# Minibinder variants against a Spirosoma TonB family protein

The target was a TonB family C-terminal domain-containing protein from Spirosoma.

Target sequence: MMTFQTVRKSMLLLIASLFIGTMTACSQGSSLIKSVQPSEHAEPHEEIFTVVETPPSFPGGMDRFSDYIHQNLRYPADAIKNKVEGRVFVSFLVMYNGRLQDVTVLRGYGYGMNEEAVRLVQSMPSWIPGKQAGRPVNVKYNVVIPFELSSVK

Starting binder sequence: DPAVDAVIEFFQRELDENGLDEGEPYRAIVVEDADGRRTSFMTIASPERLEVLRQELEPRGIRLVRSVPLQ

Computed backbone of the complex, before any changes:
Amino acid sequence: MMTFQTVRKSMLLLIASLFIGTMTACSQGSSLIKSVQPSEHAEPHEEIFTVVETPPSFPGGMDRFSDYIHQNLRYPADAIKNKVEGRVFVSFLVMYNGRLQDVTVLRGYGYGMNEEAVRLVQSMPSWIPGKQAGRPVNVKYNVVIPFELSSVK
Amino acid sequence: DPAVDAVIEFFQRELDENGLDEGEPYRAIVVEDADGRRTSFMTIASPERLEVLRQELEPRGIRLVRSVPLQ
Repeated sequence: MMTFQTVRKSMLLLIASLFIGTMTACSQGSSLIKSVQPSEHAEPHEEIFTVVETPPSFPGGMDRFSDYIHQNLRYPADAIKNKVEGRVFVSFLVMYNGRLQDVTVLRGYGYGMNEEAVRLVQSMPSWIPGKQAGRPVNVKYNVVIPFELSSVK
Repeated sequence: DPAVDAVIEFFQRELDENGLDEGEPYRAIVVEDADGRRTSFMTIASPERLEVLRQELEPRGIRLVRSVPLQ
């Protein structure tokens, strides 16, 4: 029993033989044979999304994310001494498998706060990945890490 | 990225001393620049603070297109 793939292979052979015949054929109206195939291009693991249908999340929910920061943030001694507070912005990739990569500080304050923000994020457990069209994808996310002196005690 | 910089600048400026953002959950916000590029942030902000952000972004051609509390 012949399959669709057998028919398609025969079509390719016919095109090849015509290629030998003429290179100057400027025929019009042959575009009906060229079907537009959707270009399923990049592997899911290479494309990076900035906005997704389902955003990535911390395991156990975002209340757990706030608890993690409260319990694990080590306020730098230099920041305490100089009474520096602020919001450090950190960018990172939440990969399709939940791992975090490419942790960078977008804007910070010094006094050890940038290094602490990076350490804090790098110490997190794997996240629940973001989803697009029902599948996990890589998402670039920008997150605020609040440094408030009231939380030191 | 001017949209990213504008949002960061806003949240790093001295905040209202009355604690508008105190007790607020993290929110996912999405901003869109004049070229239609969108960027997501996870930040702490009250609805009132987000309205101020929207008003400050508008003259820069940046829209705050979404804000959703995160669970």

All structures and binding effects were computed by prediction, and none was measured.

## 1. Glu9Asp and Pro69Arg

The binder's Glu9, in the helix, and Pro69, in the third strand, had no stable contact with the target. Binding was predicted to go up with these mutations. Asp9 formed a salt bridge with target Arg107, while Arg69 made no lasting contact. The shorter acid may have placed its charge better, though neither mutation was tried alone. This variant became the parent sequence.

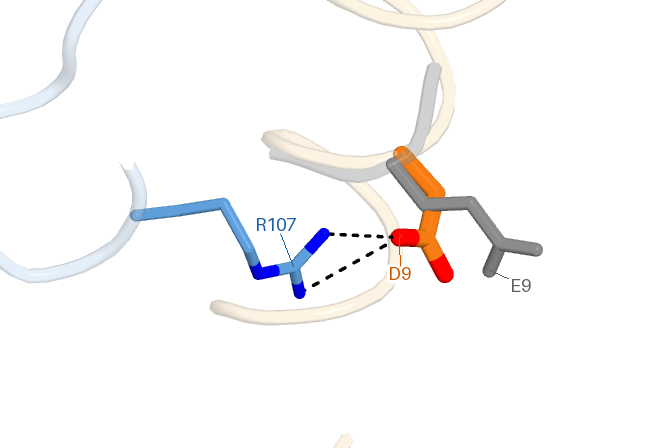
Glu9Asp beside target Arg107, with the old side chain gray, the new one orange and target residues blue. The close-ups each come from a single predicted structure, whose polar contacts are dashed; the text counts only contacts that most of the models share.

## 2. Gln12Glu and Met42Gln

Binder Gln12, in the helix, hydrogen-bonded to the backbone of target Arg87 and Arg107. Met42, in the second strand, lay against target Met62, Phe65, Trp127, Tyr141 and Val143. The variant was predicted to be far less able to bind. Glu12 gained a salt bridge to target Arg107 but lost the backbone bonds, probably because a carboxylate cannot donate hydrogen bonds as an amide does. Gln42 no longer reached target Phe65 or Trp127, and strand pairing loosened.

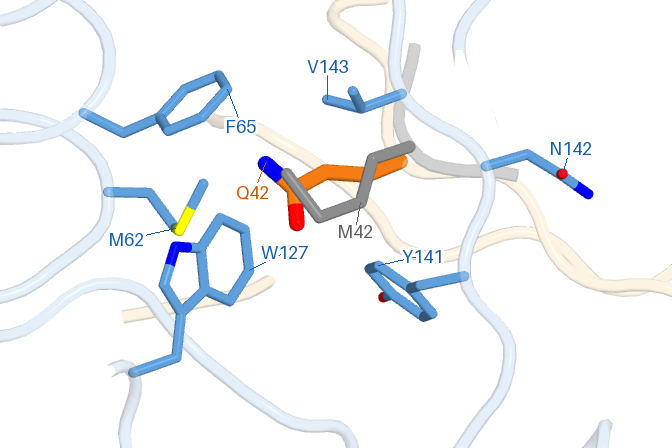
Met42Gln with target Met62, Phe65, Trp127, Tyr141, Asn142 and Val143.

## 3. Met42Gln and Thr43Val

Binder Met42 sat in that largely hydrophobic patch, and its neighbour Thr43 grazed target Val144. The change helped predicted binding. Gln42 again lost target Phe65 and Trp127, but this time kept its backbone pairing with Asn142 and Val144. Val43 lightly touched target Phe89 and Val144, perhaps suiting them better than a hydroxyl did. The result pointed to Gln12Glu as the likelier problem in variant 2. Both mutations joined the parent sequence.

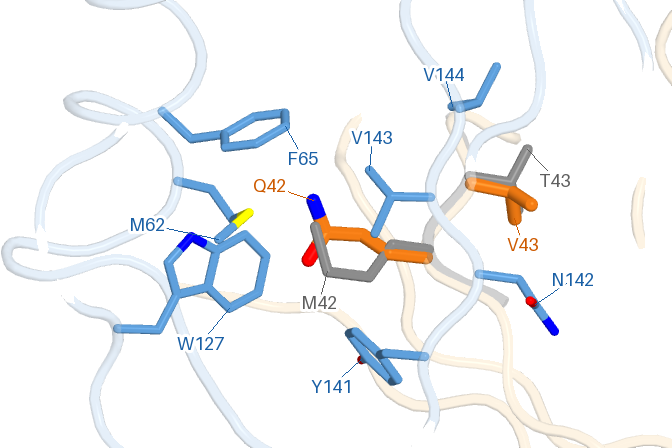
Met42Gln and Thr43Val near target Met62, Phe65, Trp127 and Tyr141 to Val144, with the old binder laid onto the new pose.

## 4. Asp35Tyr and Arg66Thr

Binder Asp35, in a loop, had no stable target contact, while Arg66, in the third strand, hydrogen-bonded to the backbone of target Val52. Put simply, the modelled binder stuck less tightly. Neither new residue engaged the target, and threonine was probably too short to replace arginine's bond.

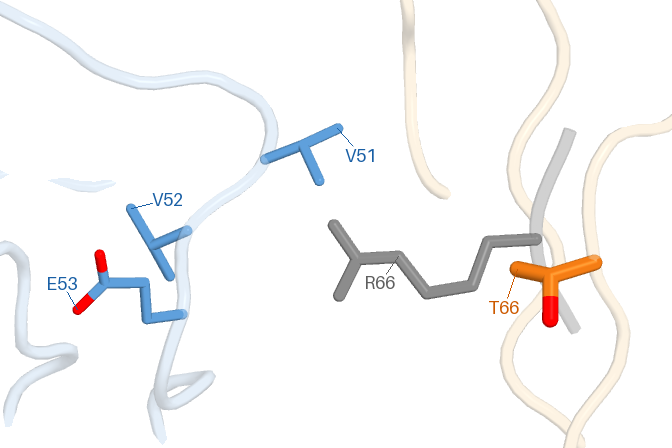
Arg66Thr with target Val51, Val52 and Glu53.

## 5. Asp21Met and Glu22Gln

In the loop after the binder's helix, Asp21 formed a salt bridge with target Arg87, and Glu22 sat near the like-charged target Glu148. Predicted binding went down. Met21 merely rested on Arg87, and Gln22 brushed target Glu148 and Ser150. Relieving the repulsion may not have made up for the lost charge pair.

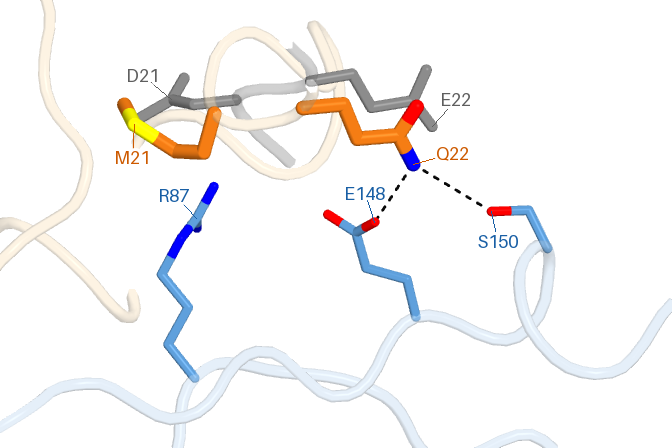
Asp21Met and Glu22Gln with target Arg87, Glu148 and Ser150.

## 6. Asp5Glu and Arg37Lys

Binder Asp5, early in the helix, formed a salt bridge with target Arg107, while Arg37, in the second strand, had no steady partner. The variant was expected to be less able to bind. Glu5 only grazed Arg107, and Lys37 stayed free. Both charges were preserved, so the acid's length may have mattered.

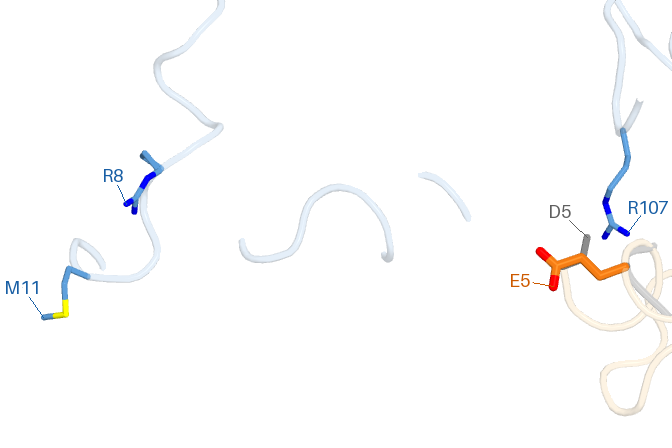
Asp5Glu with target Arg8, Met11 and Arg107.

## 7. Gly36Leu and Leu70Glu

Binder Gly36, at the start of the second strand, made no stable contact, and Leu70, in the tail, leaned on target Met62. The change badly hurt predicted binding. Leu36 found no partner, while Glu70 lay against target Gly61 and Met62. A charge beside methionine was probably unfavourable, and losing glycine may have strained the adjoining turn.

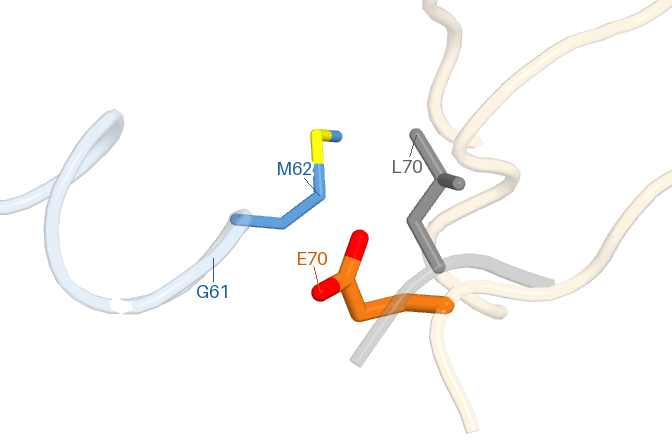
Leu70Glu with target Gly61 and Met62.

## 8. Phe11Met and Gln42Tyr

Binder Phe11, in the helix, packed against target Phe89 and had a backbone hydrogen bond with Arg87. Gln42 lay against target Met62, Tyr141 and Val143. In the prediction, the binder stuck much less tightly. Tyr42 reached target Trp127 and the Pro56 backbone, and Met11 still touched Phe89. However, the hydrogen bonds from binder positions 11 and 12 to Arg87 disappeared, as did Asp21's salt bridge, suggesting a less well seated helix.

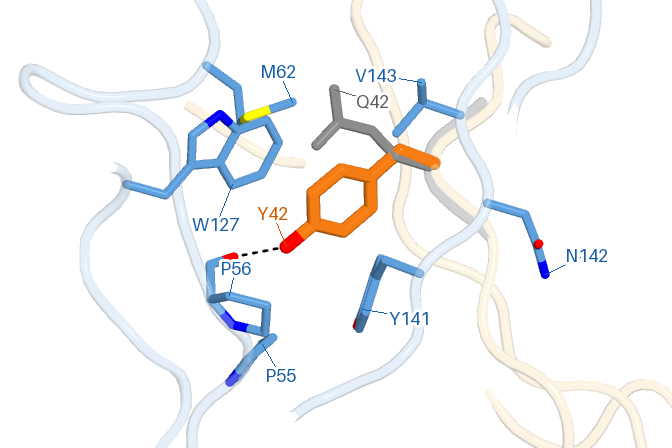
Gln42Tyr with target Pro55, Pro56, Met62, Trp127 and Tyr141 to Val143.

## 9. Glu14Leu and Asp35Phe

Binder Glu14, in the helix, only brushed target Arg87, and the loop residue Asp35 had no steady partner. Computed binding went down sharply. The new residues made much the same contacts, and binder Ser40 lost its backbone pairing with target Asn142. The contacts did not explain so large a drop.

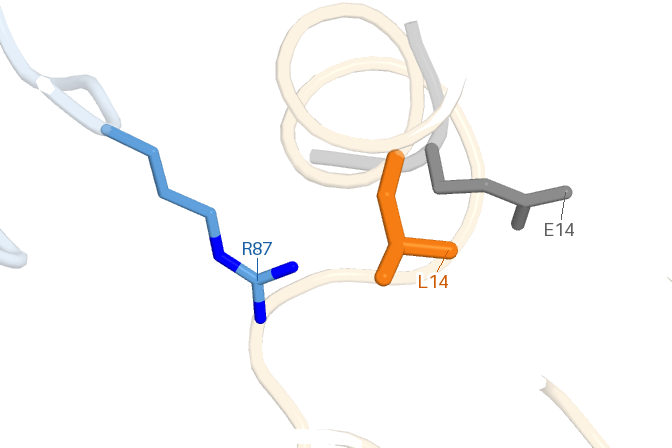
Glu14Leu with target Arg87.

## 10. Phe11Glu and Tyr26His

Binder Phe11 packed against target Phe89, and Tyr26, in the first strand, against target Met62 and Phe65. The variant was predicted to be much less able to bind. The binder shifted position, with Glu11 forming a salt bridge to target Arg87 and His26 making only glancing contacts. The new charge pair apparently could not compensate for putting polar residues against hydrophobic surfaces.

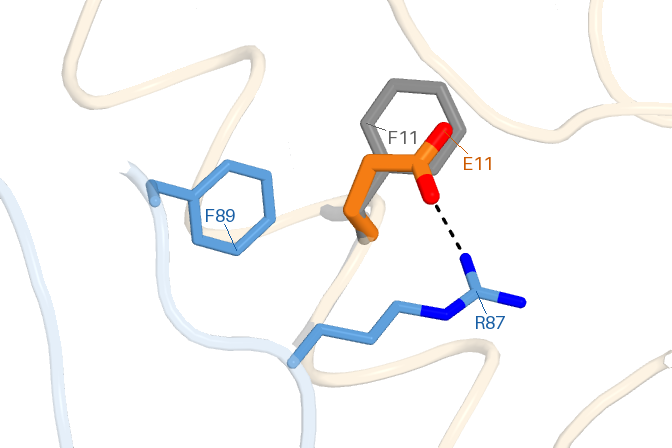
Phe11Glu with target Arg87 and Phe89.

## 11. Asp21Ala and Phe41Tyr

Binder Asp21 paired with target Arg87, and Phe41, in the second strand, lay against target Phe89 and Asn142. The change was roughly neutral for predicted binding. Ala21 lost the salt bridge and Tyr41 lost Phe89, which binder Val43 now packed against, perhaps in compensation. The salt bridge thus looked dispensable, weakening the explanation for variant 5. The parent sequence was kept.

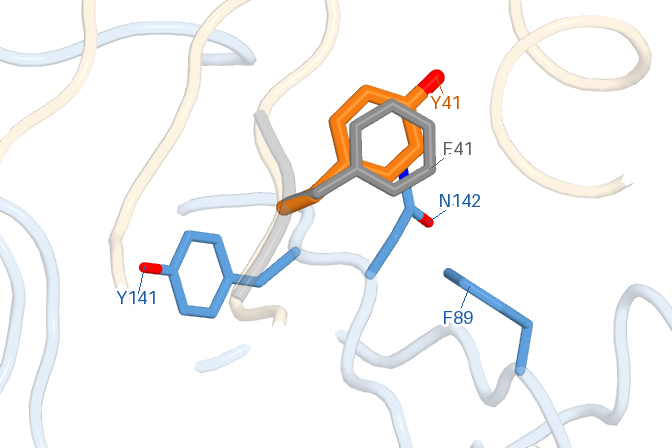
Phe41Tyr with target Phe89, Tyr141 and Asn142.

## 12. Phe11Ile and Gln12Met

Binder Phe11 rested on target Phe89, while Gln12 hydrogen-bonded to target Arg107 and the Arg87 backbone. Put simply, the binder was predicted to stick far less tightly. Both replacements packed against Phe89, and Met12 also against target Tyr109, but the hydrogen bonds from both positions vanished. Hydrophobic contact alone seemed insufficient here.

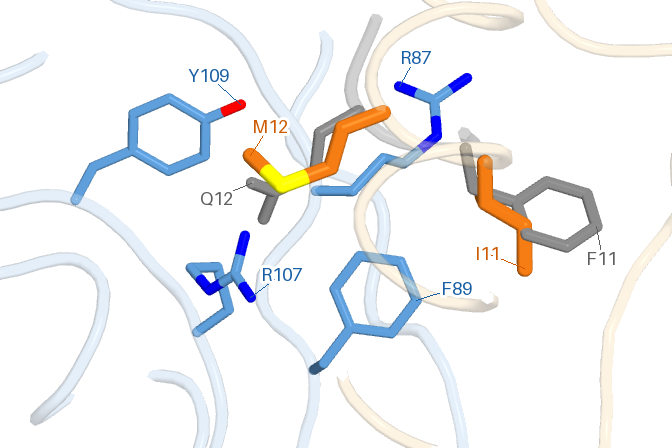
Gln12Met and Phe11Ile with target Arg87, Phe89, Arg107 and Tyr109.

## 13. Leu20Trp and Thr39Phe

Binder Leu20, in the loop after the helix, packed against target Glu148, and Thr39, in the second strand, skimmed target Thr50, Val51 and Asn142. Predicted binding went up. Trp20 spread across target Glu85, Gly86, Pro146, Phe147 and Glu148 and hydrogen-bonded to Glu85, while Phe39 remained peripheral. The indole's broad face and NH donor offered the likeliest explanation, though it was not tried alone. This variant became the parent sequence.

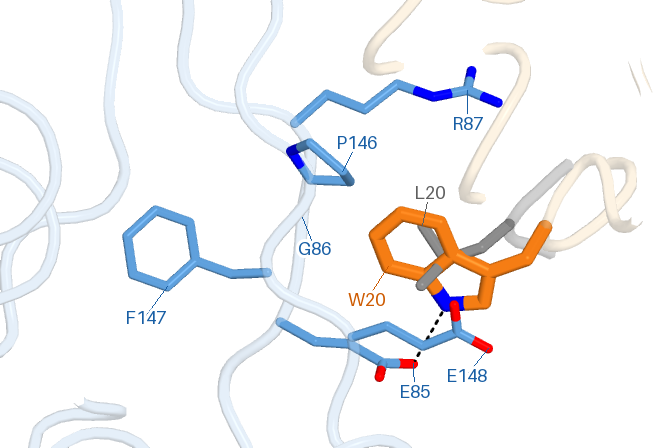
Leu20Trp with target Glu85 to Arg87 and Pro146 to Glu148.

## 14. Ile8Val and Gln42Tyr

Binder Ile8, in the helix, packed against target Phe89, Leu106 and Arg107, and Gln42 against target Met62, Tyr141 and Val143. The variant was expected to be far less able to bind. The shorter Val8 lost Leu106. Tyr42 again reached target Trp127, but binder Ala28 and Arg66 lost their contacts with target Pro55 and Val52. The ring may have crowded the sheet.

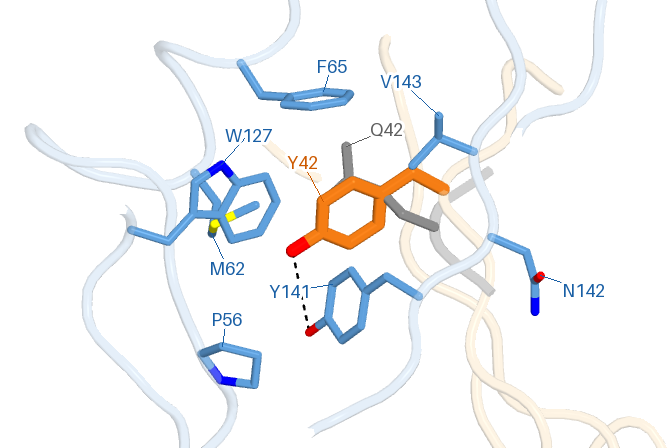
Gln42Tyr with target Pro56, Met62, Phe65, Trp127 and Tyr141 to Val143.

## 15. Glu14Tyr and Leu15Arg

In this parent sequence's helix, Glu14 formed a salt bridge with target Arg87, and Leu15 lay against target Gly86 and Arg87. The change greatly hurt modelled binding. Tyr14 only grazed Arg87, Arg15 made no stable contact, and binder Trp20 lost target Glu85. Removing an acid and adding a base beside arginine probably worked against the pairing.

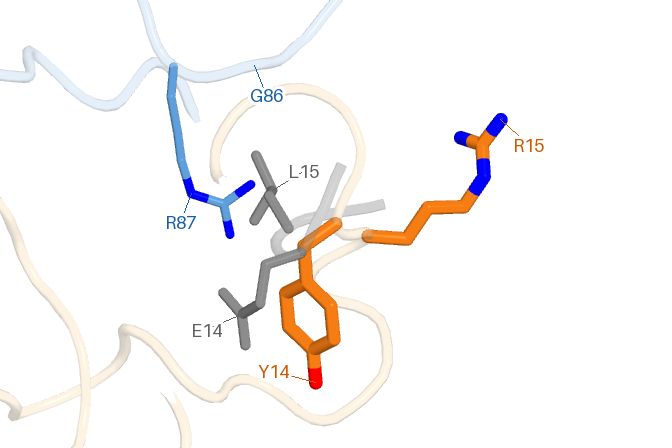
Leu15Arg and Glu14Tyr with target Gly86 and Arg87.

## 16. Ile8Val and Trp20Val

Binder Ile8 touched target Phe89, Leu106 and Arg107, and Trp20 covered the patch around target Glu85 and Pro146. In the prediction, the binder stuck much less tightly. Val8 again missed Leu106, and Val20 kept only target Glu148. Valine seemed too small at both sites, though their shares of the loss could not be separated.

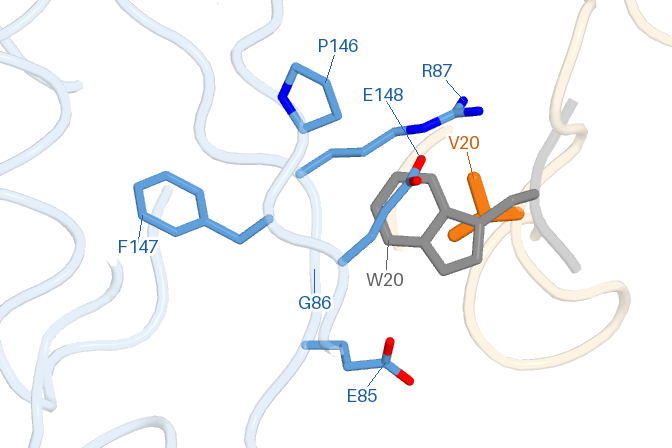
Trp20Val with target Glu85 to Arg87 and Pro146 to Glu148.

## 17. Ile8Leu and Phe41Tyr

Binder Ile8 and Phe41 both packed against target Phe89, from the helix and the second strand respectively. Computed binding went down. Leu8 kept isoleucine's partners, Tyr41 lost Phe89, and binder Gln12 lost its bond to the target's Arg87 backbone. Since Phe41Tyr was tolerated in variant 11, leucine's different branching may have been responsible, although the parent sequence differed.

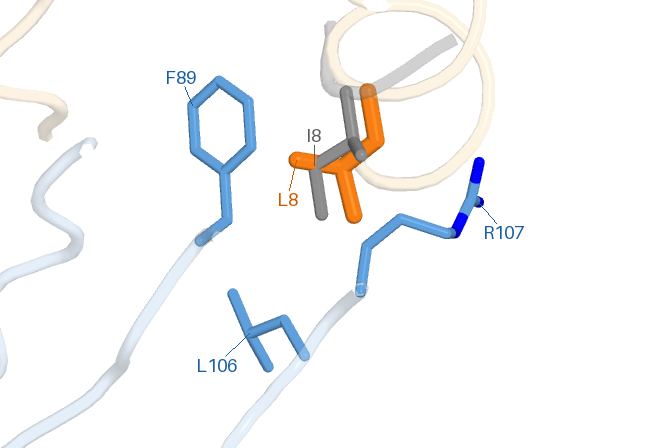
Ile8Leu with target Phe89, Leu106 and Arg107.

## 18. Ile8Asn and Ala28Ile

Binder Ile8 sat against target Phe89, Leu106 and Arg107, and Ala28, in the first strand, against target Pro55. The variant was predicted to be far less able to bind. It could not be placed reliably on the target, so its contacts were unknown. A polar amide at a hydrophobic site and extra bulk beside proline were both plausible causes.

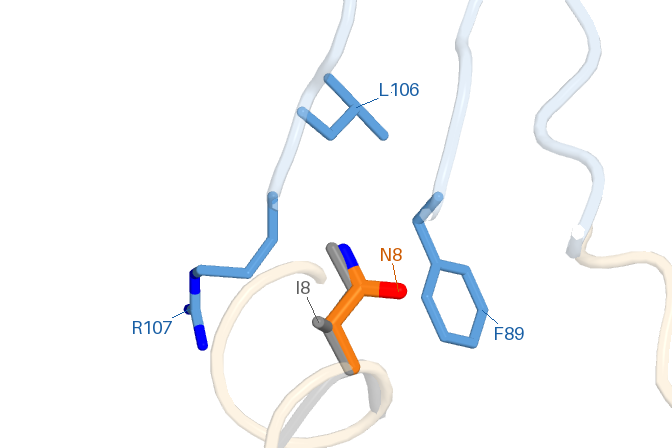
Ile8Asn with target Phe89, Leu106 and Arg107, with the variant laid onto the earlier design's pose.

## 19. Phe11Tyr and Gln12Ser

Binder Phe11 packed against target Phe89, and Gln12 hydrogen-bonded to target Arg87 and Arg107. The change severely hurt predicted binding. The binder moved, both new residues made only slight contact, and binder Asp5 lost its salt bridge to Arg107. Serine was probably too short to span glutamine's partners, and tyrosine's hydroxyl may have disturbed the packing.

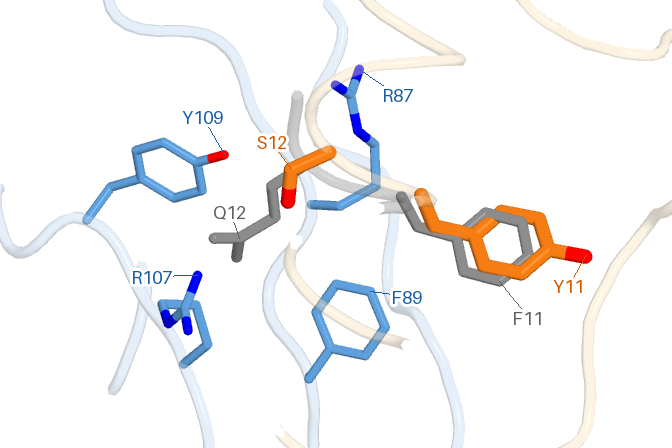
Gln12Ser and Phe11Tyr with target Arg87, Phe89, Arg107 and Tyr109.

## Final design and what the target favoured

Variant 13 was the best overall, carrying Glu9Asp, Leu20Trp, Thr39Phe, Met42Gln, Thr43Val and Pro69Arg. Its interface was modelled with confidence, and it was predicted to bind far better than the starting design.

Final binder sequence: DPAVDAVIDFFQRELDENGWDEGEPYRAIVVEDADGRRFSFQVIASPERLEVLRQELEPRGIRLVRSVRLQ

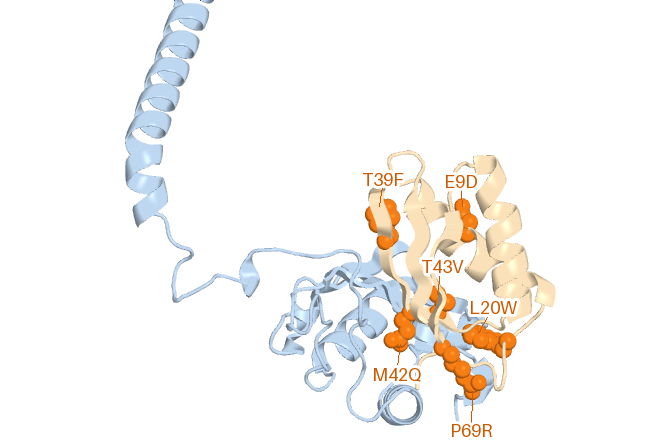
The final complex, with the target pale blue, the binder pale orange and side chains that differ from the start as orange spheres.

Mutations always came in pairs, so preferences at single positions were inferences. In the binder's helix, the predictions favoured Ile8 and Phe11 against target Phe89, Gln12 hydrogen-bonding to target Arg87 and Arg107, and Leu15 against target Gly86. Every variant that altered those positions fared worse. They also favoured acids facing the two arginines, with aspartate at binder positions 5 and 9 and glutamate at 14, while Asp21 appeared optional. A large aromatic hydrogen-bond donor at position 20 suited the target's Glu85 and Pro146 patch.

In the binder's sheet, the predictions favoured backbone pairing of positions 40 and 42 with target Asn142 and Val144, and a slender side chain such as glutamine at 42. They also favoured Tyr26 and Leu70 against target Met62, and Arg66 reaching the target's Val52 backbone. The things to avoid were tyrosine at binder position 42, added positive charge beside target Arg87, and small or polar replacements at binder positions 8, 11 and 20.